Engineer: The target is the phage head-tail adaptor from Butyricicoccus: MRFVDLTLVSKPNTEGKLDADGYPIPDETSTEVYAEMGEVKRLEFYEALRAGTRLSCVFRVRVPDYAGQTIVELDNKRYKVERAYSKDGEWMELNCSELPTAKGGVTDAKS

The starting minibinder is: SMVRRGDIIRLADWFQRLVREAGEQGIDLKEQEDYTFQKLVELYMAYQRGDQREARRLYRIVRRLLERMEGVLN

Analyst: All structures and effects on binding described here are computed predictions, not experimental measurements.

Engineer: The first mutant combines M45R, Q48Y and R49H on binder helix 2. M45 rests against target L55 and C57, Q48 grazes target residues 52 to 54, and R49 pairs with target E98 while lying near the like-charged K77. How does it fare?

Analyst: It ranks higher and becomes the best design so far. R45 keeps target L55 and hydrogen-bonds to the S56 backbone, Y48 lies against target T53 and R54, and H49 meets target E98. Added packing and less repulsion may both help, but the mutations can't be credited separately.

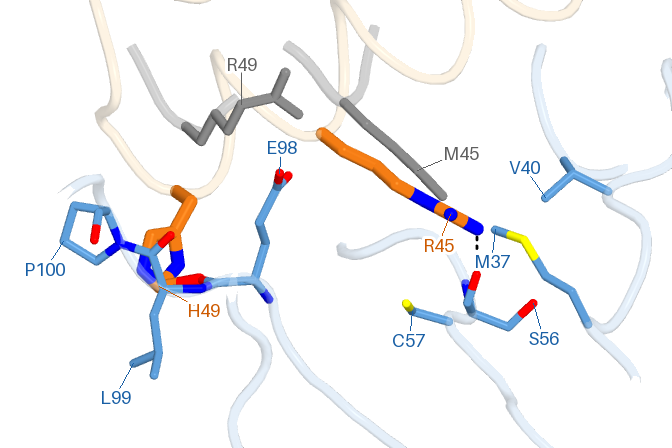
M45R and R49H near target S56, C57 and E98, with old side chains gray, new ones orange and target residues blue. Here and below, any dashes link polar atoms that lie close in one sampled model; the text counts only contacts that most of the models share.

Engineer: What about D13E, E42D and D51Y? Of the old residues, only D13 on helix 1 has a steady contact, a salt bridge to target R50.

Analyst: The rank hardly moves, so none is kept. E13 loses the bridge, D42 stays out of contact, and Y51 reaches target D108 from a binder loop. Gains and losses may cancel.

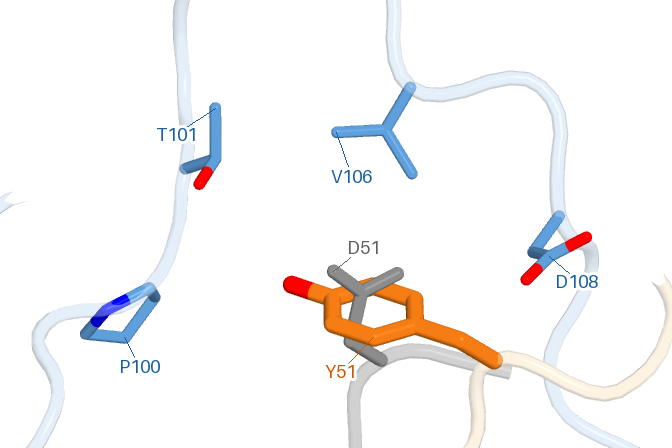
D51Y with target P100, T101, V106 and D108.

Engineer: And F37S with H49W? On helix 2, F37 lies against target K41, R42 and F45, and H49 against target E98.

Analyst: This mutant ranks about level and is set aside. S37 only brushes target R42, while W49 covers target E98 and P100, and binder E33 bridges to target R42. Those gains could offset the missing phenyl ring.

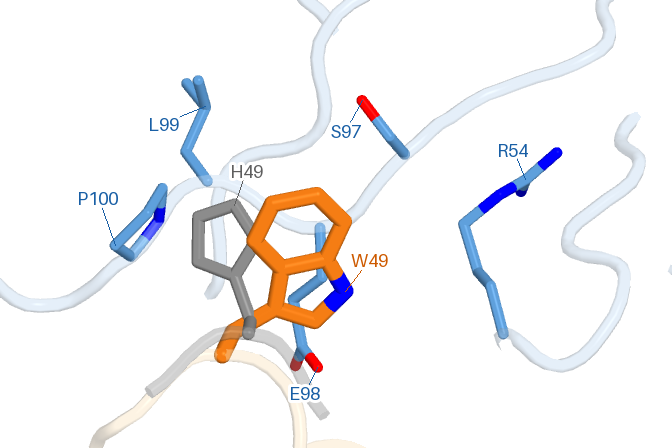
H49W beside target E98, L99 and P100.

Engineer: Next are E33R and Y44T, both on helix 2. E33 scarcely reaches target R42. Y44 contacts target F45, A48, L49, G52, T53 and L55, and hydrogen-bonds to the A48 and T53 backbones.

Analyst: The pair ranks higher, and both carry forward. T44 retains target F45 and L55, while R33 sits near the like-charged target R42. Binder R45 gains a salt bridge to target E98, and Y48 gains contact with target E98 and a hydrogen bond to the T53 backbone. Perhaps the smaller threonine lets its neighbors settle better, though it isn't tested alone.

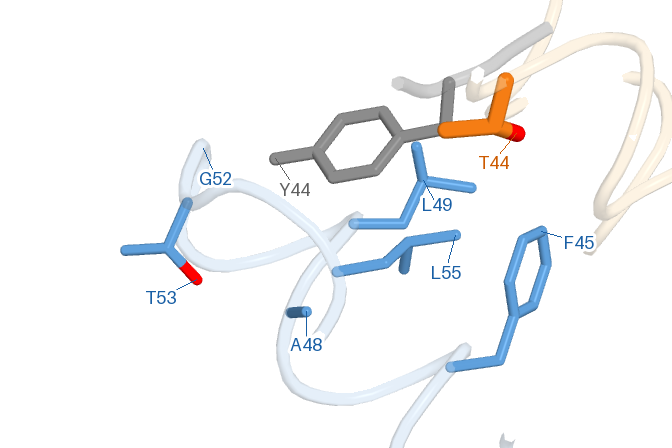
Y44T among target F45, A48, L49, T53 and L55.

Engineer: What does A12V do? That helix 1 alanine sits against target Y46.

Analyst: It ranks far lower, so alanine stays. V12 touches target F45, Y46 and L49, but the distant binder residues D51 and E54 lose their salt bridges to target K77. The branched side chain probably acts as a wedge, shifting the binder in a spot with room for little more than a methyl group.

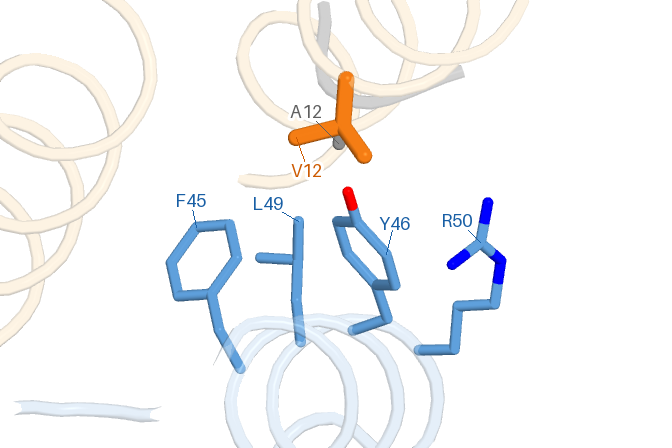
A12V facing target F45, Y46 and L49.

Engineer: How about F15L with F37Y? F15 on helix 1 currently touches target Y46, and F37 touches target K41, R42 and F45.

Analyst: The mutant ranks lower, and both phenylalanines remain. L15 hardly reaches target Y46. Y37 keeps target R42 and F45 and hydrogen-bonds to the V40 and K41 backbones, but binder E54 loses target K77. The new bonds may not repay the lost contacts.

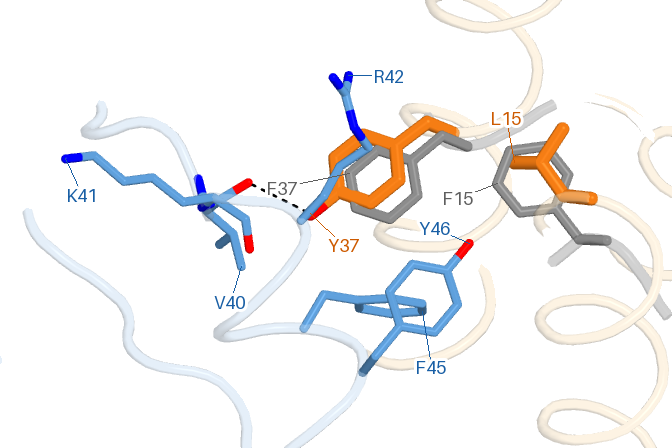
F37Y and F15L around target V40, K41, R42, F45 and Y46.

Engineer: Take V19E and V41I. V19 on helix 1 just grazes target R42, and V41 on helix 2 rests on target F45.

Analyst: Together they rank higher and join the best design so far. E19 forms a salt bridge with target R42, binder D34 regains its own bridge to that arginine, and I41 leans on target V40. Surrounding a positive side chain with carboxylates plausibly helps, although the isoleucine may contribute too.

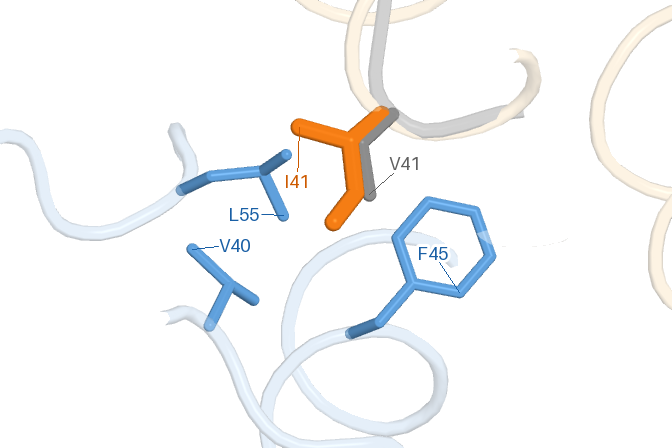
V41I near target V40, F45 and L55.

Engineer: And N74Q, at the binder's C-terminus, where the asparagine has no lasting target contact?

Analyst: The rank is essentially unchanged, and N74 stays. Glutamine finds no partner either, presumably because it is too far from the interface.

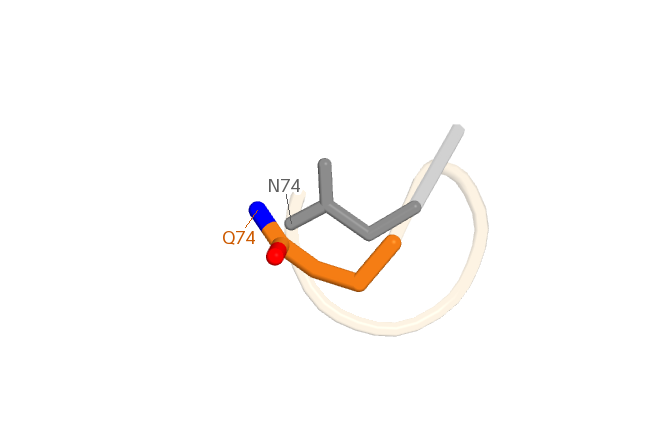
N74Q, with no target residue close enough to draw.

Engineer: E54D shortens an acid on helix 3 that forms a salt bridge with target K77. What happens?

Analyst: It ranks higher and is kept. D54 makes the same bridge, while binder H49 loses a backbone hydrogen bond to target T101. These contacts don't explain the gain.

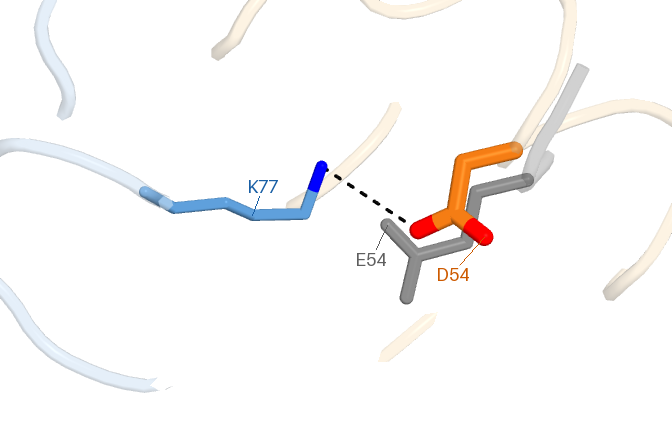
E54D beside target K77.

Engineer: Now R5A with E19K. R5 on helix 1 hydrogen-bonds to the backbones of target L49 and R50 and touches G52. E19 pairs with target R42.

Analyst: This one ranks far lower and is dropped. The binder can't be placed reliably, so its new contacts are unknown. Alanine can't make arginine's side-chain hydrogen bonds, and lysine would bring positive charge toward target R42. Either could be responsible.

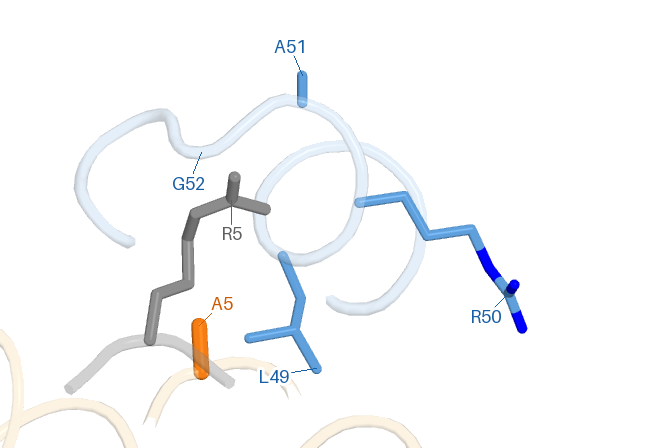
R5A with target L49, R50, A51 and G52.

Engineer: What of Q16E, H49R and L58I? Q16 on helix 1 touches target Y46, and L58 on helix 3 has no steady partner. H49 by now nestles against target K77, Y79 and E98, hydrogen-bonding to Y79 and the backbones of L99 and T101.

Analyst: They rank lower and aren't kept. E16 adds a bridge to target R50, and I58 remains out of contact. R49 loses the bonds to target Y79 and L99 and presses against K77, which loses its bridges to binder D51 and D54. Positive charge there may outweigh the new bridge.

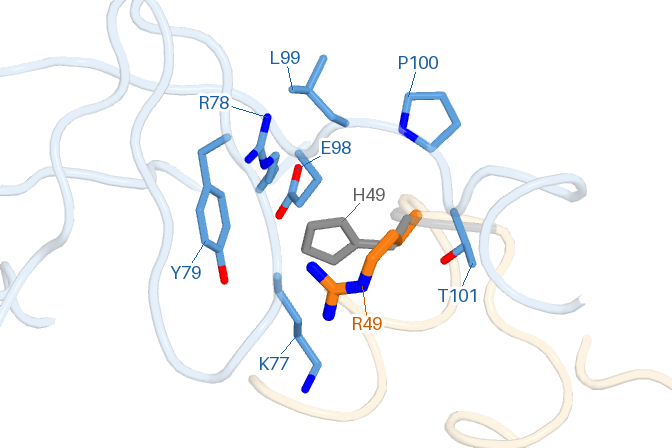
H49R among target K77, Y79, E98, P100 and T101.

Engineer: Suppose A12V, T44Y and H49R come together. A12 touches target F45 and Y46, T44 touches target L55, and H49 has its network around target Y79.

Analyst: The result ranks far lower and is discarded. V12 adds target L49, Y44 recovers its bonds to the target A48 and T53 backbones, and R49 has only a bridge to target E98. Valine is a likely contributor, given its effect alone, but the lost histidine network may matter too.

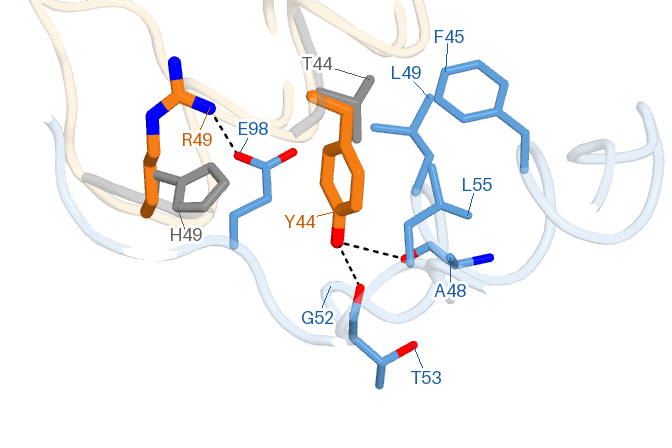
H49R and T44Y near target F45, A48, T53, L55 and E98, with the old binder laid onto the new pose.

Engineer: How do F15I and E19I do? F15 now lies against target R42, the arginine that E19 pairs with.

Analyst: They rank lower, so neither stays. I15 only skims target Y46, I19 has no steady contact, and binder D34 loses its bridge as well. Leaving target R42 without these partners is the likely cost.

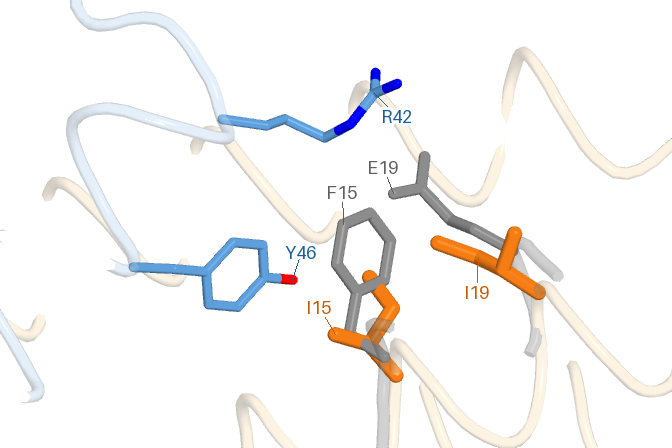
F15I and E19I near target R42 and Y46.

Engineer: And A12W with D34W? A12 sits against target F45 and Y46, while D34 on helix 2 bridges to target R42.

Analyst: The mutant ranks far lower and is rejected. No dependable arrangement of the complex emerges. Tryptophan probably overfills a site where even valine fares poorly, and removing the acid could add to the damage.

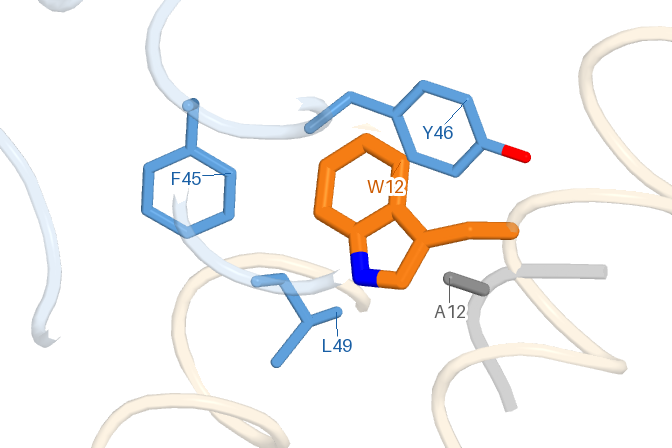
A12W with target F45, Y46 and L49.

Engineer: What about D51H alone? D51, in the loop after helix 2, pairs with target K77 and touches T101.

Analyst: It ranks far lower, so aspartate remains. H51 makes only glancing contact with those residues, and binder H49 loses its hold on target Y79. The acid seems both to complement the lysine and to steady the neighboring contacts.

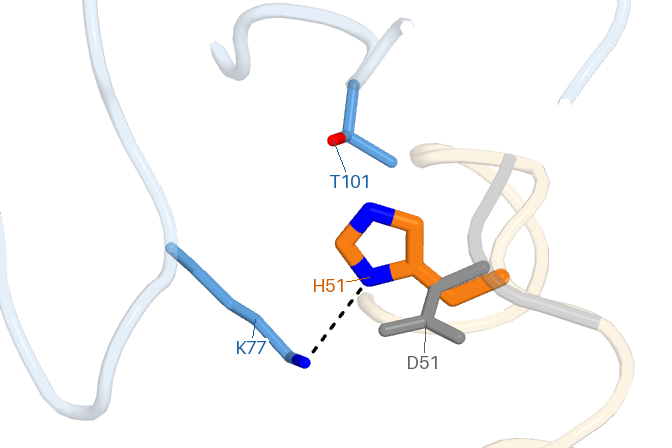
D51H beside target K77 and T101.

Engineer: Consider A12V, R45Q and Y48Q. A12 touches target F45 and Y46. R45 bonds to the target S56 backbone, touches C57 and bridges to E98. Y48 lies on target T53, R54 and E98, with hydrogen bonds along residues 52 to 54.

Analyst: Far lower is where this mutant ranks, and nothing carries forward. V12 again adds target L49, Q45 merely brushes target L55, and Q48 keeps bonds to target T53 and R54 without the ring's packing. The helix 2 losses probably hurt, but valine alone might account for the drop.

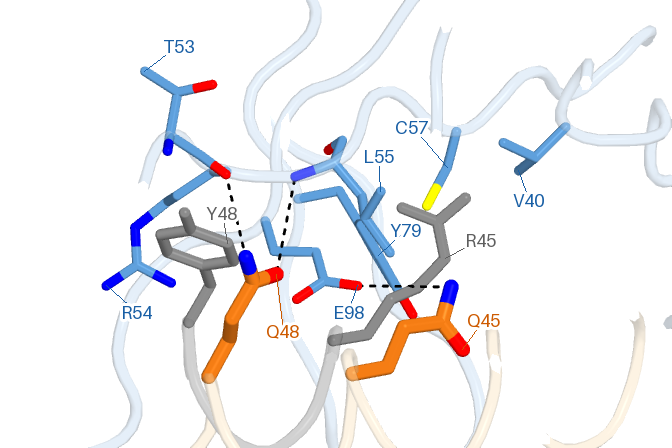
Y48Q and R45Q near target T53, R54, L55, C57 and E98.

Engineer: R33K and R45K both preserve charge. R33 lies near target R42, and R45 engages target S56, C57 and E98. What is the outcome?

Analyst: The pair ranks far lower, so the arginines stay. K33 hardly meets target R42. K45 touches target L55 and E98 but makes neither the salt bridge nor the backbone bond. This suggests that position 45 benefits from arginine's reach and forked hydrogen-bonding group, though the mutations aren't separated.

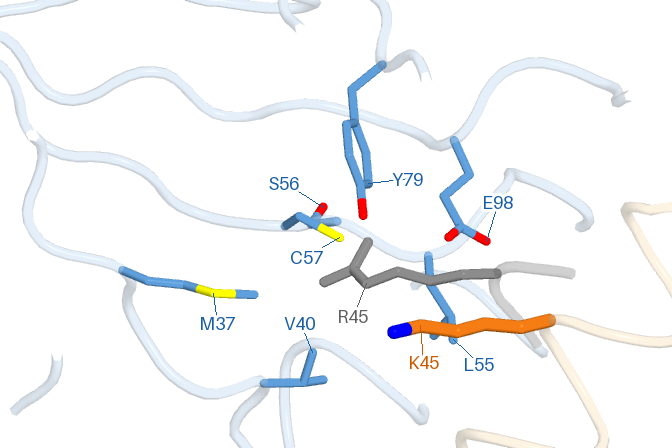
R45K among target L55, S56, C57 and E98.

Engineer: What about L29R, R45Q and H49R? L29, in a loop, has no steady target contact. R45 links target S56 and E98, and H49 sits against target K77, Y79 and E98.

Analyst: These rank far lower and are left behind. Neither R29 nor Q45 holds a target residue, and R49 lies near the positive target K77. Losing both polar networks is the likeliest cause.

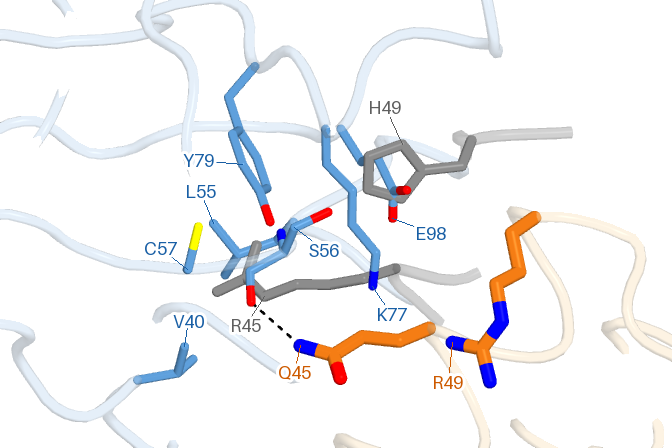
H49R and R45Q near target S56, K77, Y79 and E98.

Engineer: And R45F with H49R, starting from those same contacts around target S56, Y79 and E98?

Analyst: That mutant also ranks far lower and isn't adopted. F45 rests on target L55 and C57 with no polar bonds. R49 bridges to target E98, but binder D51 and D54 both let go of target K77. Hydrophobic packing apparently doesn't replace the lost polar contacts.

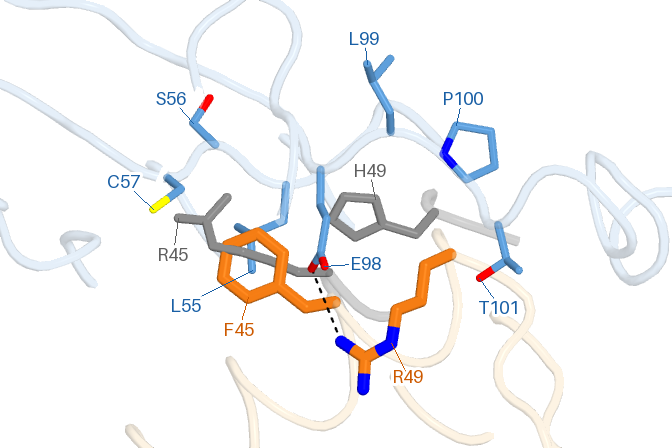
H49R and R45F with target L55, S56, C57 and E98.

Engineer: Which design is best overall?

Analyst: The one carrying V19E, E33R, V41I, Y44T, M45R, Q48Y, R49H and E54D. It ranks far higher than the start, and its interface is predicted with confidence: SMVRRGDIIRLADWFQRLEREAGEQGIDLKEQRDYTFQKLIELTRAYYHGDQRDARRLYRIVRRLLERMEGVLN

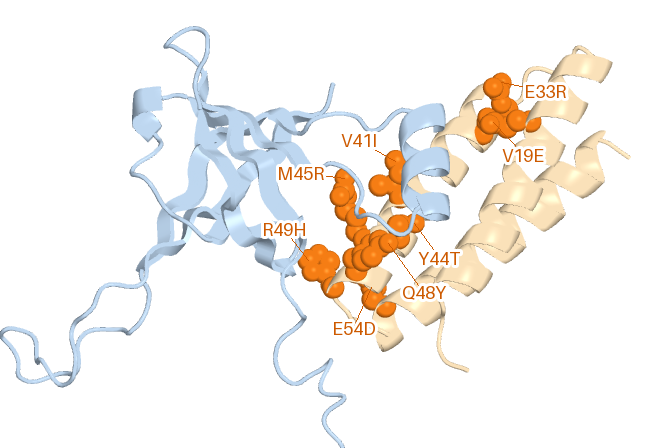
The whole final complex, with the target pale blue, the binder pale orange and side chains that differ from the start as orange spheres.

Engineer: So what does this target want from a binder?

Analyst: The predictions favor a close-fitting hydrophobic center with complementary charges around it. Binder I8, I9, A12, F37 and L40 cover the target helix bearing F45, Y46 and L49, while I41 and T44 meet target V40 and L55. Position 12 does best small: valine makes more contacts there yet ranks far lower.

Around that center, they favor acids at binder 19 and 34 and phenylalanine at 15 for target R42, and aspartates at 51 and 54 for target K77. Binder R5 bonds to the target backbone, and D13 pairs with target R50. On helix 2, the favored set is arginine at 45 to link target S56 and E98, tyrosine at 48 along the target loop at T53, and histidine at 49 against target Y79, though tryptophan is tolerated there in one combination.

Single mutations support the choices at 12, 51 and 54, while the rest are inferred from combinations and modelled contacts. For predicted binding, avoid bulk at 12, replacing R45 even with lysine, arginine at 49, and removing the acids that face target R42 and K77.